Designing a helical minibinder against HigA

An arginine on one helix of the killer suppression protein HigA, from Planctomycetia, was the most distinctive residue of this site. It sat among acidic and basic neighbours, next to a less polar patch of loop residues that included a phenylalanine, prolines and a leucine.

The target sequence was: MLIGYASTKLEKVCTKRKETLKALSQESAEVLPRRLEDLEAFNNLGQIPIRQTPLHFHPLREDRSGEYVIKLKGGDGIVFRPTGDFETSEDGAPILASVTKIEVVLVGNYHSND

The starting design, a 75-residue minibinder with two helices, was: QLTPKEEMIEEIREEAENFRILRDHYYRRRLRYRAILAAGDGDDDDEDAAREDYRNYKLLTKELAGALAKLEALQ

The two are predicted to dock like this:
């Protein structure tokens, strides 16, 4: 899949080691480039197995409905959403097999602290 | 239209193919790290990455074998 970023700051965090180390724990920073490469290995979002692999790929709920996550370390994740041209079901949900482009919207702790 | 059994078989075939994609990705990336290390260009981070990819390759090999066993049981 093609990976975009919601902001220039996120792109720097994801692609420049010094920025990654400023934004994340050392454990998460070390695996982040490999997790992004793992996402690129799939042709579409429907090919990522849900929860059964080290990626722990799954949809988010509530205030992050429509977003998806794969795991980093220590409760950190890469949160992303479908972008580009993709198909939707009658309920408006993305047809994941039609999603070939994604956009990173958060890296780090994605759980509500408050 | 597919029957419920045919739908289940197709879902498990897709699952198996998806596990194979990820397994092969871990295998190929491990080969890249091993080449870097063999050339003397690698460091401890590259060794840790190679070890992680090998562990994940073994895990996905097991997941793939499980999916294929489900398919065999349905035949």
């Amino acid at each position: 899949m093609l990976i975009g970023y919601a902001s220039t700051k996120l792109e720097k965090v994801c692609t420049k080691r010094k920025e990654t180390l400023k934004a994340l724990s050392q454990e998460s920073a070390e695996v982040l480039p490999r997790r992004l490469e793992d996402l690129e290995a799939f042709n579409n979002l429907g090919q990522i197995p849900i929860r059964q692999t080290p990626l722990h790929f799954h949809p988010l709920r509530e205030d992050r409905s429509g977003e998806y996550v794969i795991k980093l370390k220590g409760g950190d994740g890469i949160v992303f959403r479908p972008t580009g041209d993709f198909e939707t079901s009658e309920d408006g949900a993305p047809i994941l097999a039609s999603v070939t482009k994604i956009e990173v919207v958060l890296v780090g702790n994605y759980h509500s602290n408050d | 239209q597919l029957t419920p059994k045919e739908e289940m078989i197709e879902e498990i075939r897709e699952e198996a193919e998806n596990f194979r994609i990820l397994r092969d990705h871990y295998y190929r990336r491990r080969l890249r790290y091993r080449a870097i290390l063999a050339a003397g260009d690698g460091d401890d981070d590259d060794e840790d990455a190679a070890r992680e990819d090998y562990r994940n390759y073994k895990l996905l090999t097991k997941e793939l074998a499980g999916a294929l066993a489900k398919l065999e049981a349905l035949q």

All structures and outcomes here were computed, and remain plausible predictions that no measurement has checked. Each round mutated the running best and was compared with it.

Round 1 made Glu15→Pro + Leu22→Met, and predicted binding was reduced. Both lay in the binder's first helix. Methionine kept the leucine's contacts with target Phe42, Thr53 and Leu55, and Glu15 had only grazed the target. Nearby, however, binder Asn18 lost its hydrogen bond to the backbone of target Gln47, and binder Phe19 left target Gln52 and Thr53. Proline may have distorted the helix, though methionine could share the blame.

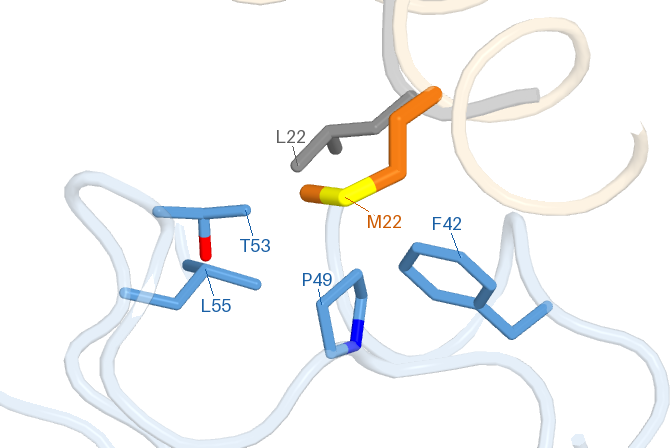
Leu22→Met beside target Phe42, Pro49, Thr53 and Leu55, with the old side chain gray, the new one orange and the target's residues blue. The close-ups each come from a single predicted structure, whose polar contacts are dashed; only those that persist from model to model count as bonds in the text.

In round 2, Asp45→Arg improved predicted binding and became the running best. The aspartate, in the second helix, had placed a negative charge near target Glu30. Arginine lay against both Glu30 and target Arg17. Removing the acidic repulsion and adding contact surface apparently outweighed bringing positive charges together.

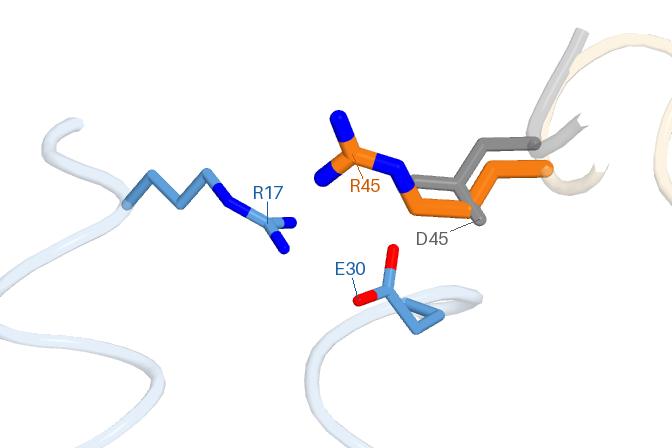
Asp45→Arg with target Arg17 and Glu30.

Round 3, Tyr33→Trp + Arg45→Lys + Glu52→Ala, scored below the running best. Lysine formed a salt bridge with target Glu30, but tryptophan only brushed target Arg34, where tyrosine had rested. Alanine gave up the glutamate's salt bridges to target Arg34, Arg35 and Lys73. That loss was a plausible cause, although it was not tested alone.

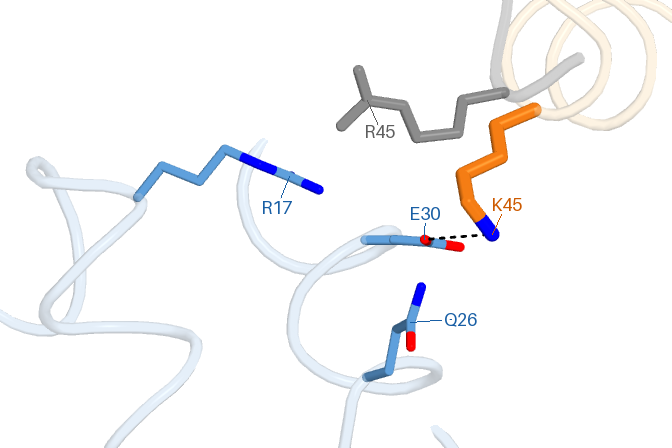
Arg45→Lys with target Arg17, Gln26 and Glu30.

With Phe19→Lys + Arg32→Leu + Arg45→Met in round 4, predicted binding was sharply reduced. Lysine still reached target Pro49 and Thr53, but brought a charge to a surface that an aromatic ring had covered. Leucine could not replace the salt bridge from binder Arg32 to target Glu37, and methionine left target Glu30 and hardly met Arg17. Any of these could have been costly.

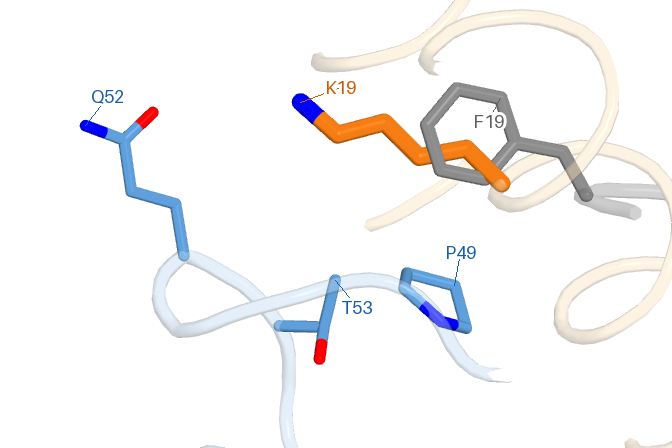
Phe19→Lys with target Pro49, Gln52 and Thr53.

Round 5 tried Leu22→Phe alone, which scored below the running best. The ring met the same target residues as leucine, Phe42, Thr53 and Leu55, so the contacts did not explain the decline. Perhaps the larger, flatter side chain fitted the space less comfortably.

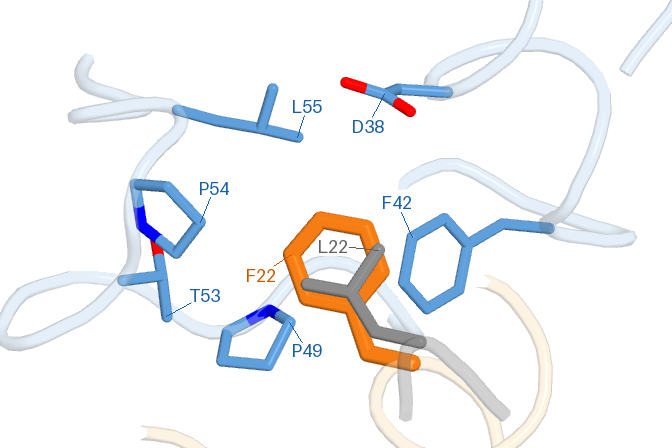
Leu22→Phe among target Asp38, Phe42, Pro49, Thr53, Pro54 and Leu55.

Arg45→Asp + Lys58→Gln reduced predicted binding in round 6. Binder position 58 had no lasting hold on the target with either residue. The aspartate again sat near the negative charge of target Glu30 and no longer reached Arg17, so the result was consistent with undoing round 2.

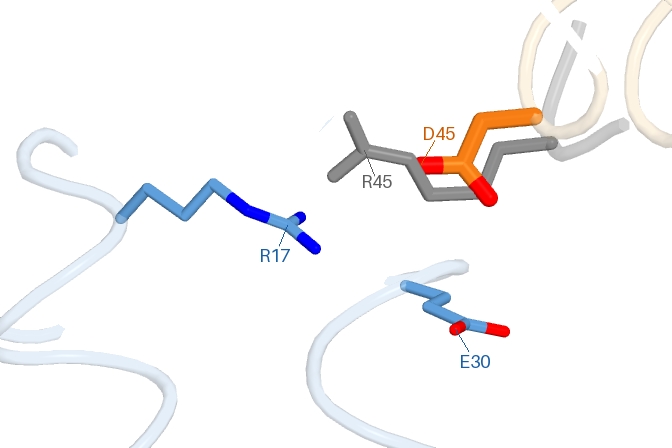
Arg45→Asp with target Arg17 and Glu30.

Round 7 introduced Ala49→Glu and scored far below the running best. Alanine had sat against target Arg34, and glutamate added a salt bridge to it, as did binder Asp53. But binder Tyr33 lost Arg34, binder Arg45 lost target Glu30, and binder Glu52 lost its bridge to target Lys73. The larger side chain seemed to disturb its neighbours more than the new charge pairing could repay.

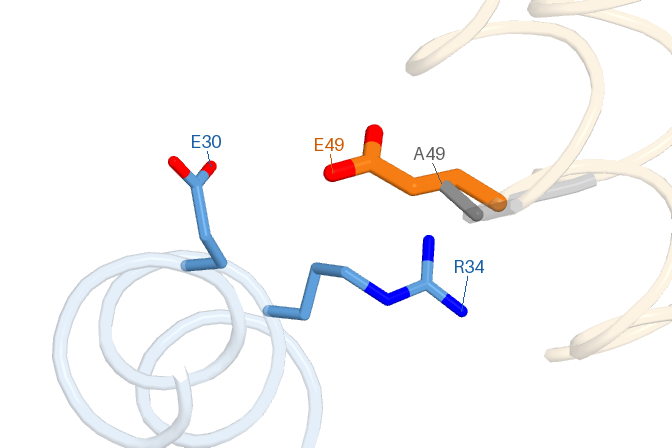
Ala49→Glu with target Glu30 and Arg34.

In round 8, Arg32→Pro greatly reduced predicted binding. The salt bridge to target Glu37 disappeared, and proline offered no contact in return. Lacking a backbone amide hydrogen, it may also have weakened the first helix. Binder Tyr26 gained a hydrogen bond to target Asp38, evidently too little to compensate.

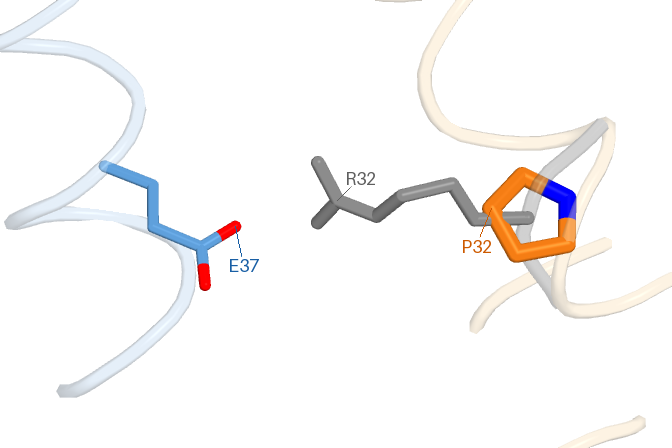
Arg32→Pro with target Glu37.

Round 9 combined Leu59→Val + Glu63→Arg; predicted binding was improved, and both were carried forward. In the second helix, valine preserved the leucine's contact with target Pro54. Glu63 had scarcely reached target Gln52, whereas arginine hydrogen-bonded to its backbone, and binder Leu60 now met target Thr53 too. Arginine's long reach and hydrogen-bond donors offered a likely explanation, but valine may have helped the helix settle.

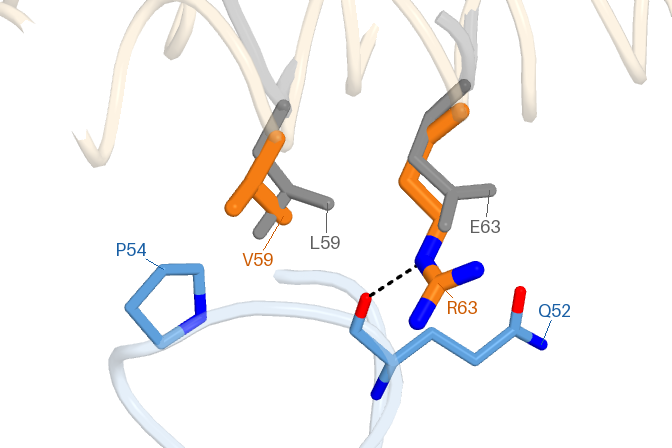
Leu59→Val + Glu63→Arg with target Gln52 and Pro54.

Glu14→Thr + Leu22→Ala, in round 10, scored far below the running best. Binder position 14 stayed clear of the target. Alanine touched target Phe42 and Pro49 but no longer Thr53 or Leu55, and binder Asn18 and Phe19 lost contacts along the same loop. Shortening the leucine probably left this hydrophobic patch underfilled.

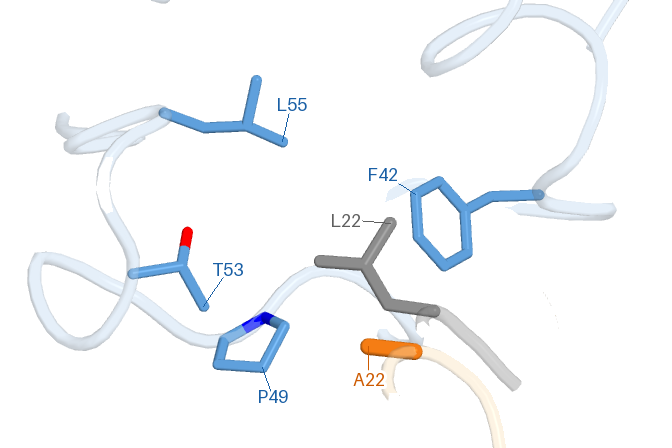
Leu22→Ala with target Phe42, Pro49, Thr53 and Leu55.

Round 11 made Arg30→His + Tyr33→Phe, leaving predicted binding essentially unchanged, and neither was kept. Binder position 30 did not engage the target before or after. Phenylalanine lay against target Arg34 as tyrosine had, suggesting that the hydroxyl was dispensable.

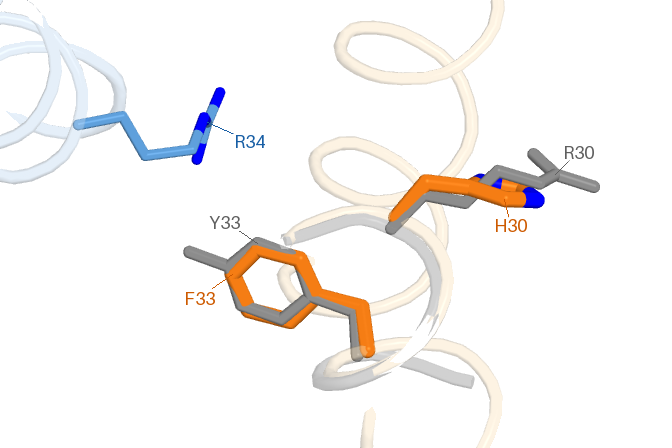
Tyr33→Phe + Arg30→His, shown with target Arg34.

For round 12, Asp53→Tyr reduced predicted binding. The aspartate had only skimmed target Arg34, while tyrosine lay against it and hydrogen-bonded to its backbone and to target Asp38. Meanwhile binder Arg29 lost its own bond to that backbone, binder His25 left target Glu37, and binder Asn18 switched its bond from target Gln47 to Gly46. The ring appeared to win its contacts at the expense of existing ones.

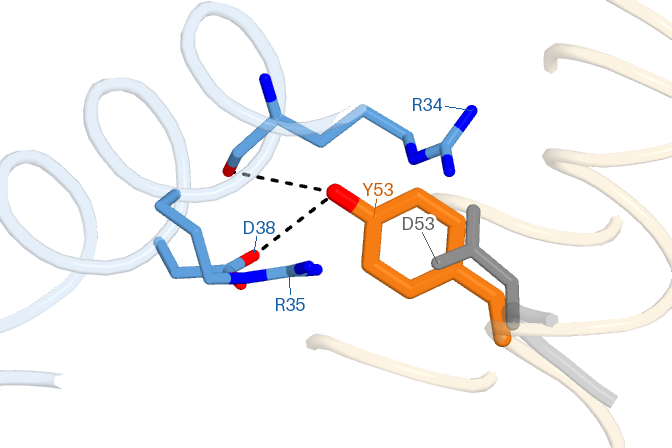
Asp53→Tyr with target Arg34, Arg35 and Asp38.

Round 13, Ile21→Val + Arg29→His + Glu52→Tyr, fell far below the running best. Binder Arg29 had bridged to target Glu37 and Asp38 and bonded to the Arg34 backbone, whereas histidine merely touched Glu37. Tyrosine traded the salt bridges of binder Glu52 for packing against target Arg34 and Arg35 and hydrogen bonds to Arg35 and Asp38. Valine met target Pro49 instead of Phe42. Neutral contacts seemed a poor substitute for the charge network, though the effects could not be separated.

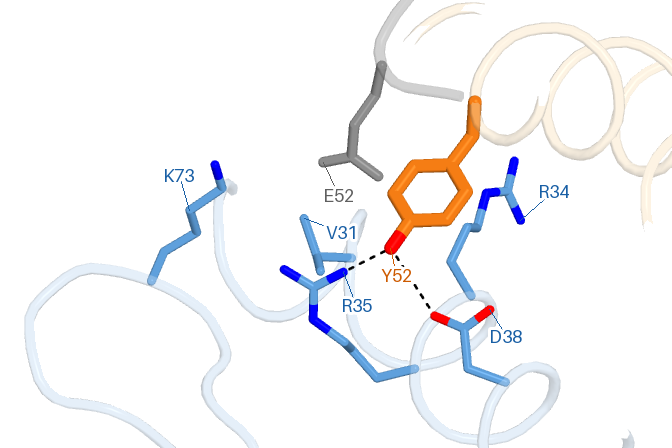
Glu52→Tyr with target Val31, Arg34, Arg35, Asp38 and Lys73.

Predicted binding was heavily reduced by Phe19→Gly + Leu60→Trp in round 14. Glycine surrendered the ring's contacts with target Pro49, Gln52 and Thr53. The binder shifted, and tryptophan met target Phe42 and Pro49 where leucine had met Thr53 and Pro54. Binder Ile21 also lost Phe42. Moving bulk from one helix to the other apparently could not reproduce the fit.

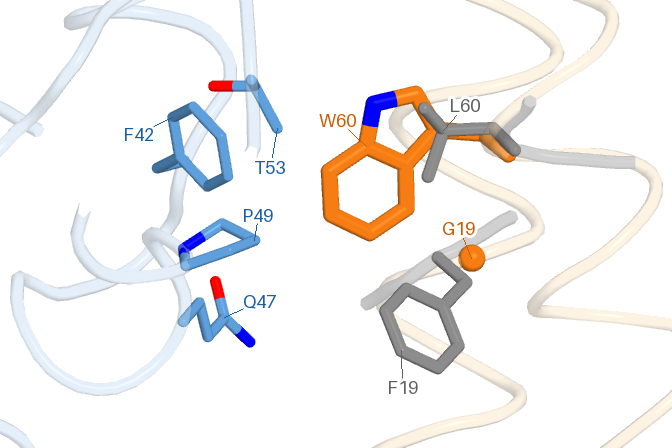
Leu60→Trp + Phe19→Gly, with the old binder laid onto the new pose, near target Phe42, Gln47, Pro49 and Thr53.

Round 15 brought Tyr26→Phe + Tyr33→Phe + Leu74→Ala, which scored above the running best and replaced it. Binder Tyr26 had rested against target Asp38, while phenylalanine only grazed Asp38 and Arg35. Binder Phe33 kept its place against target Arg34, and position 74 remained off the interface. The contacts gave no clear reason for the gain. Since Tyr33→Phe had been part of a neutral pair in round 11, the other mutations were the likelier source.

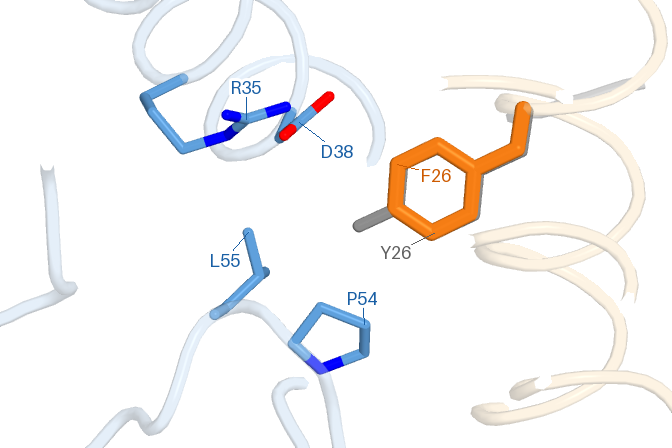
Tyr26→Phe with target Arg35, Asp38, Pro54 and Leu55.

In round 16, Arg45→Phe + Glu52→Arg scored far below the running best. The binder could no longer be placed reliably, so its new contacts could not be read. Binder Glu52 had paired with target Arg34, Arg35 and Lys73, and an arginine there would be expected to repel them. Phenylalanine also removed the positive charge beside target Glu30.

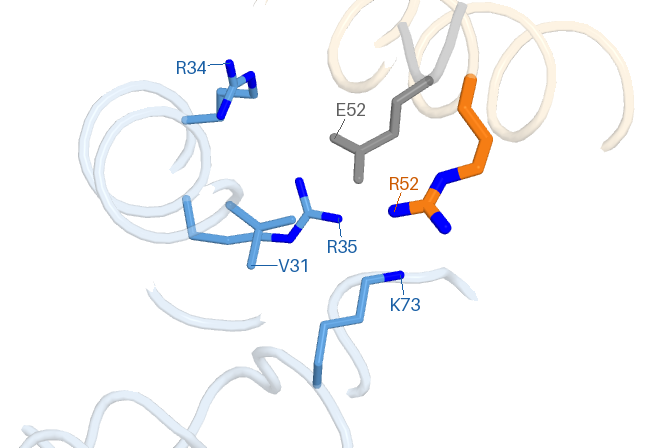
Glu52→Arg with target Val31, Arg34, Arg35 and Lys73.

Ile21→Val + Arg29→Asn + Leu60→Glu severely reduced predicted binding in round 17. Here too the modelled complex was too uncertain to interpret. Short, neutral asparagine could not supply the arginine's salt bridges to target Glu37 and Asp38. Glutamate put a charge where leucine had covered target Thr53 and Pro54, and valine shortened the side chain facing target Phe42, so both parts of the site may have suffered.

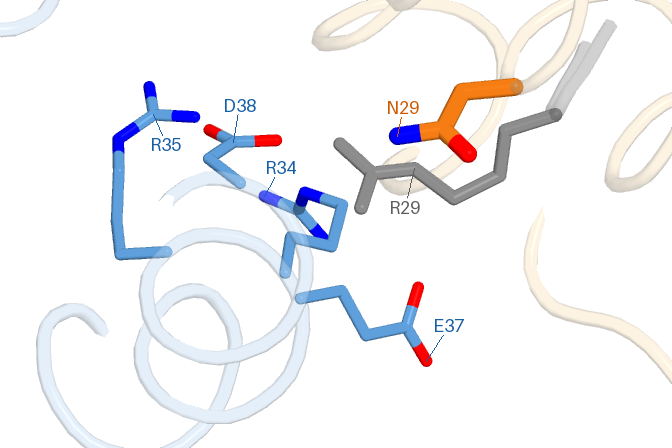
Arg29→Asn with target Arg34, Arg35, Glu37 and Asp38.

Round 18 tested Gln1→Gly + Met8→Arg; predicted binding was about the same, and the running best stood. Neither the binder's N-terminus nor this early part of its first helix engaged the target, before or after, which fitted the lack of effect.

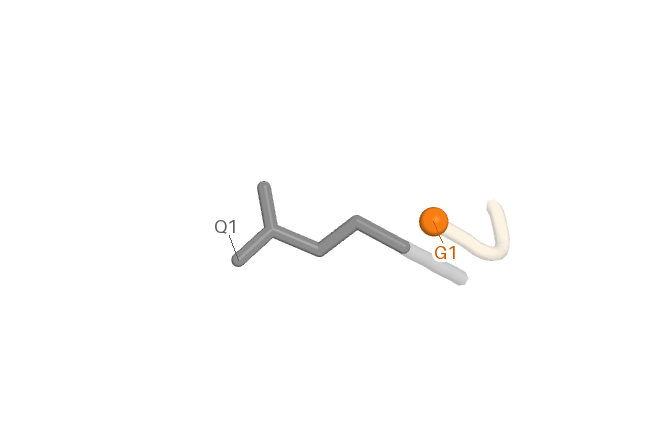
Gln1→Gly, with no target residue near enough to be drawn.

The overall best was the round 15 design, carrying Tyr26→Phe + Tyr33→Phe + Asp45→Arg + Leu59→Val + Glu63→Arg + Leu74→Ala. It scored far above the start, with a confidently predicted interface.

Its sequence was: QLTPKEEMIEEIREEAENFRILRDHFYRRRLRFRAILAAGDGDDRDEDAAREDYRNYKVLTKRLAGALAKLEAAQ

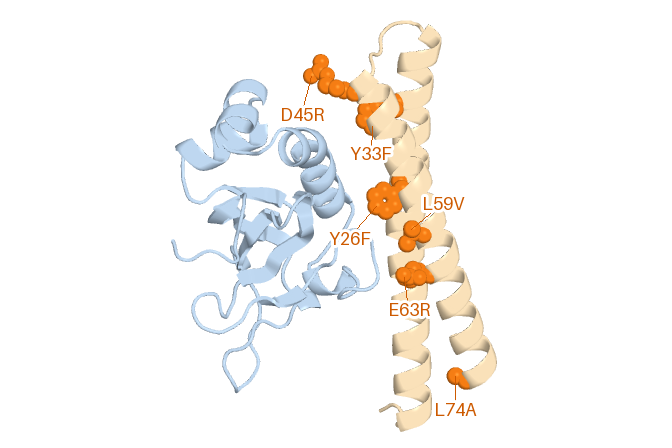
The final complex, with the target pale blue, the binder pale orange and the side chains that differ from the start as orange spheres.

Over the target's loop patch, from Phe42 to Leu55, the predictions favored closely fitted hydrophobic side chains: binder Phe19, Ile21, Leu22, Val59 and Leu60, with leucine preferred to every alternative tried at 22. At its edges, binder Asn18 and Arg63 supplied hydrogen bonds to the target backbone.

Along the charged helix, they favored complementary charges: binder Arg29 and Arg32 facing target Glu37, with Arg29 and His25 also reaching Asp38; binder Glu52 facing target Arg34, Arg35 and Lys73; and binder Arg45 beside target Glu30. Target Arg34 was best flanked by a tyrosine or phenylalanine at binder position 33 and a small alanine at 49. The predictions argued against helical prolines, an acid at 45, loss of those charge pairs and extra bulk at 49 or 53, where even a new salt bridge or hydrogen bond came with the loss of established contacts.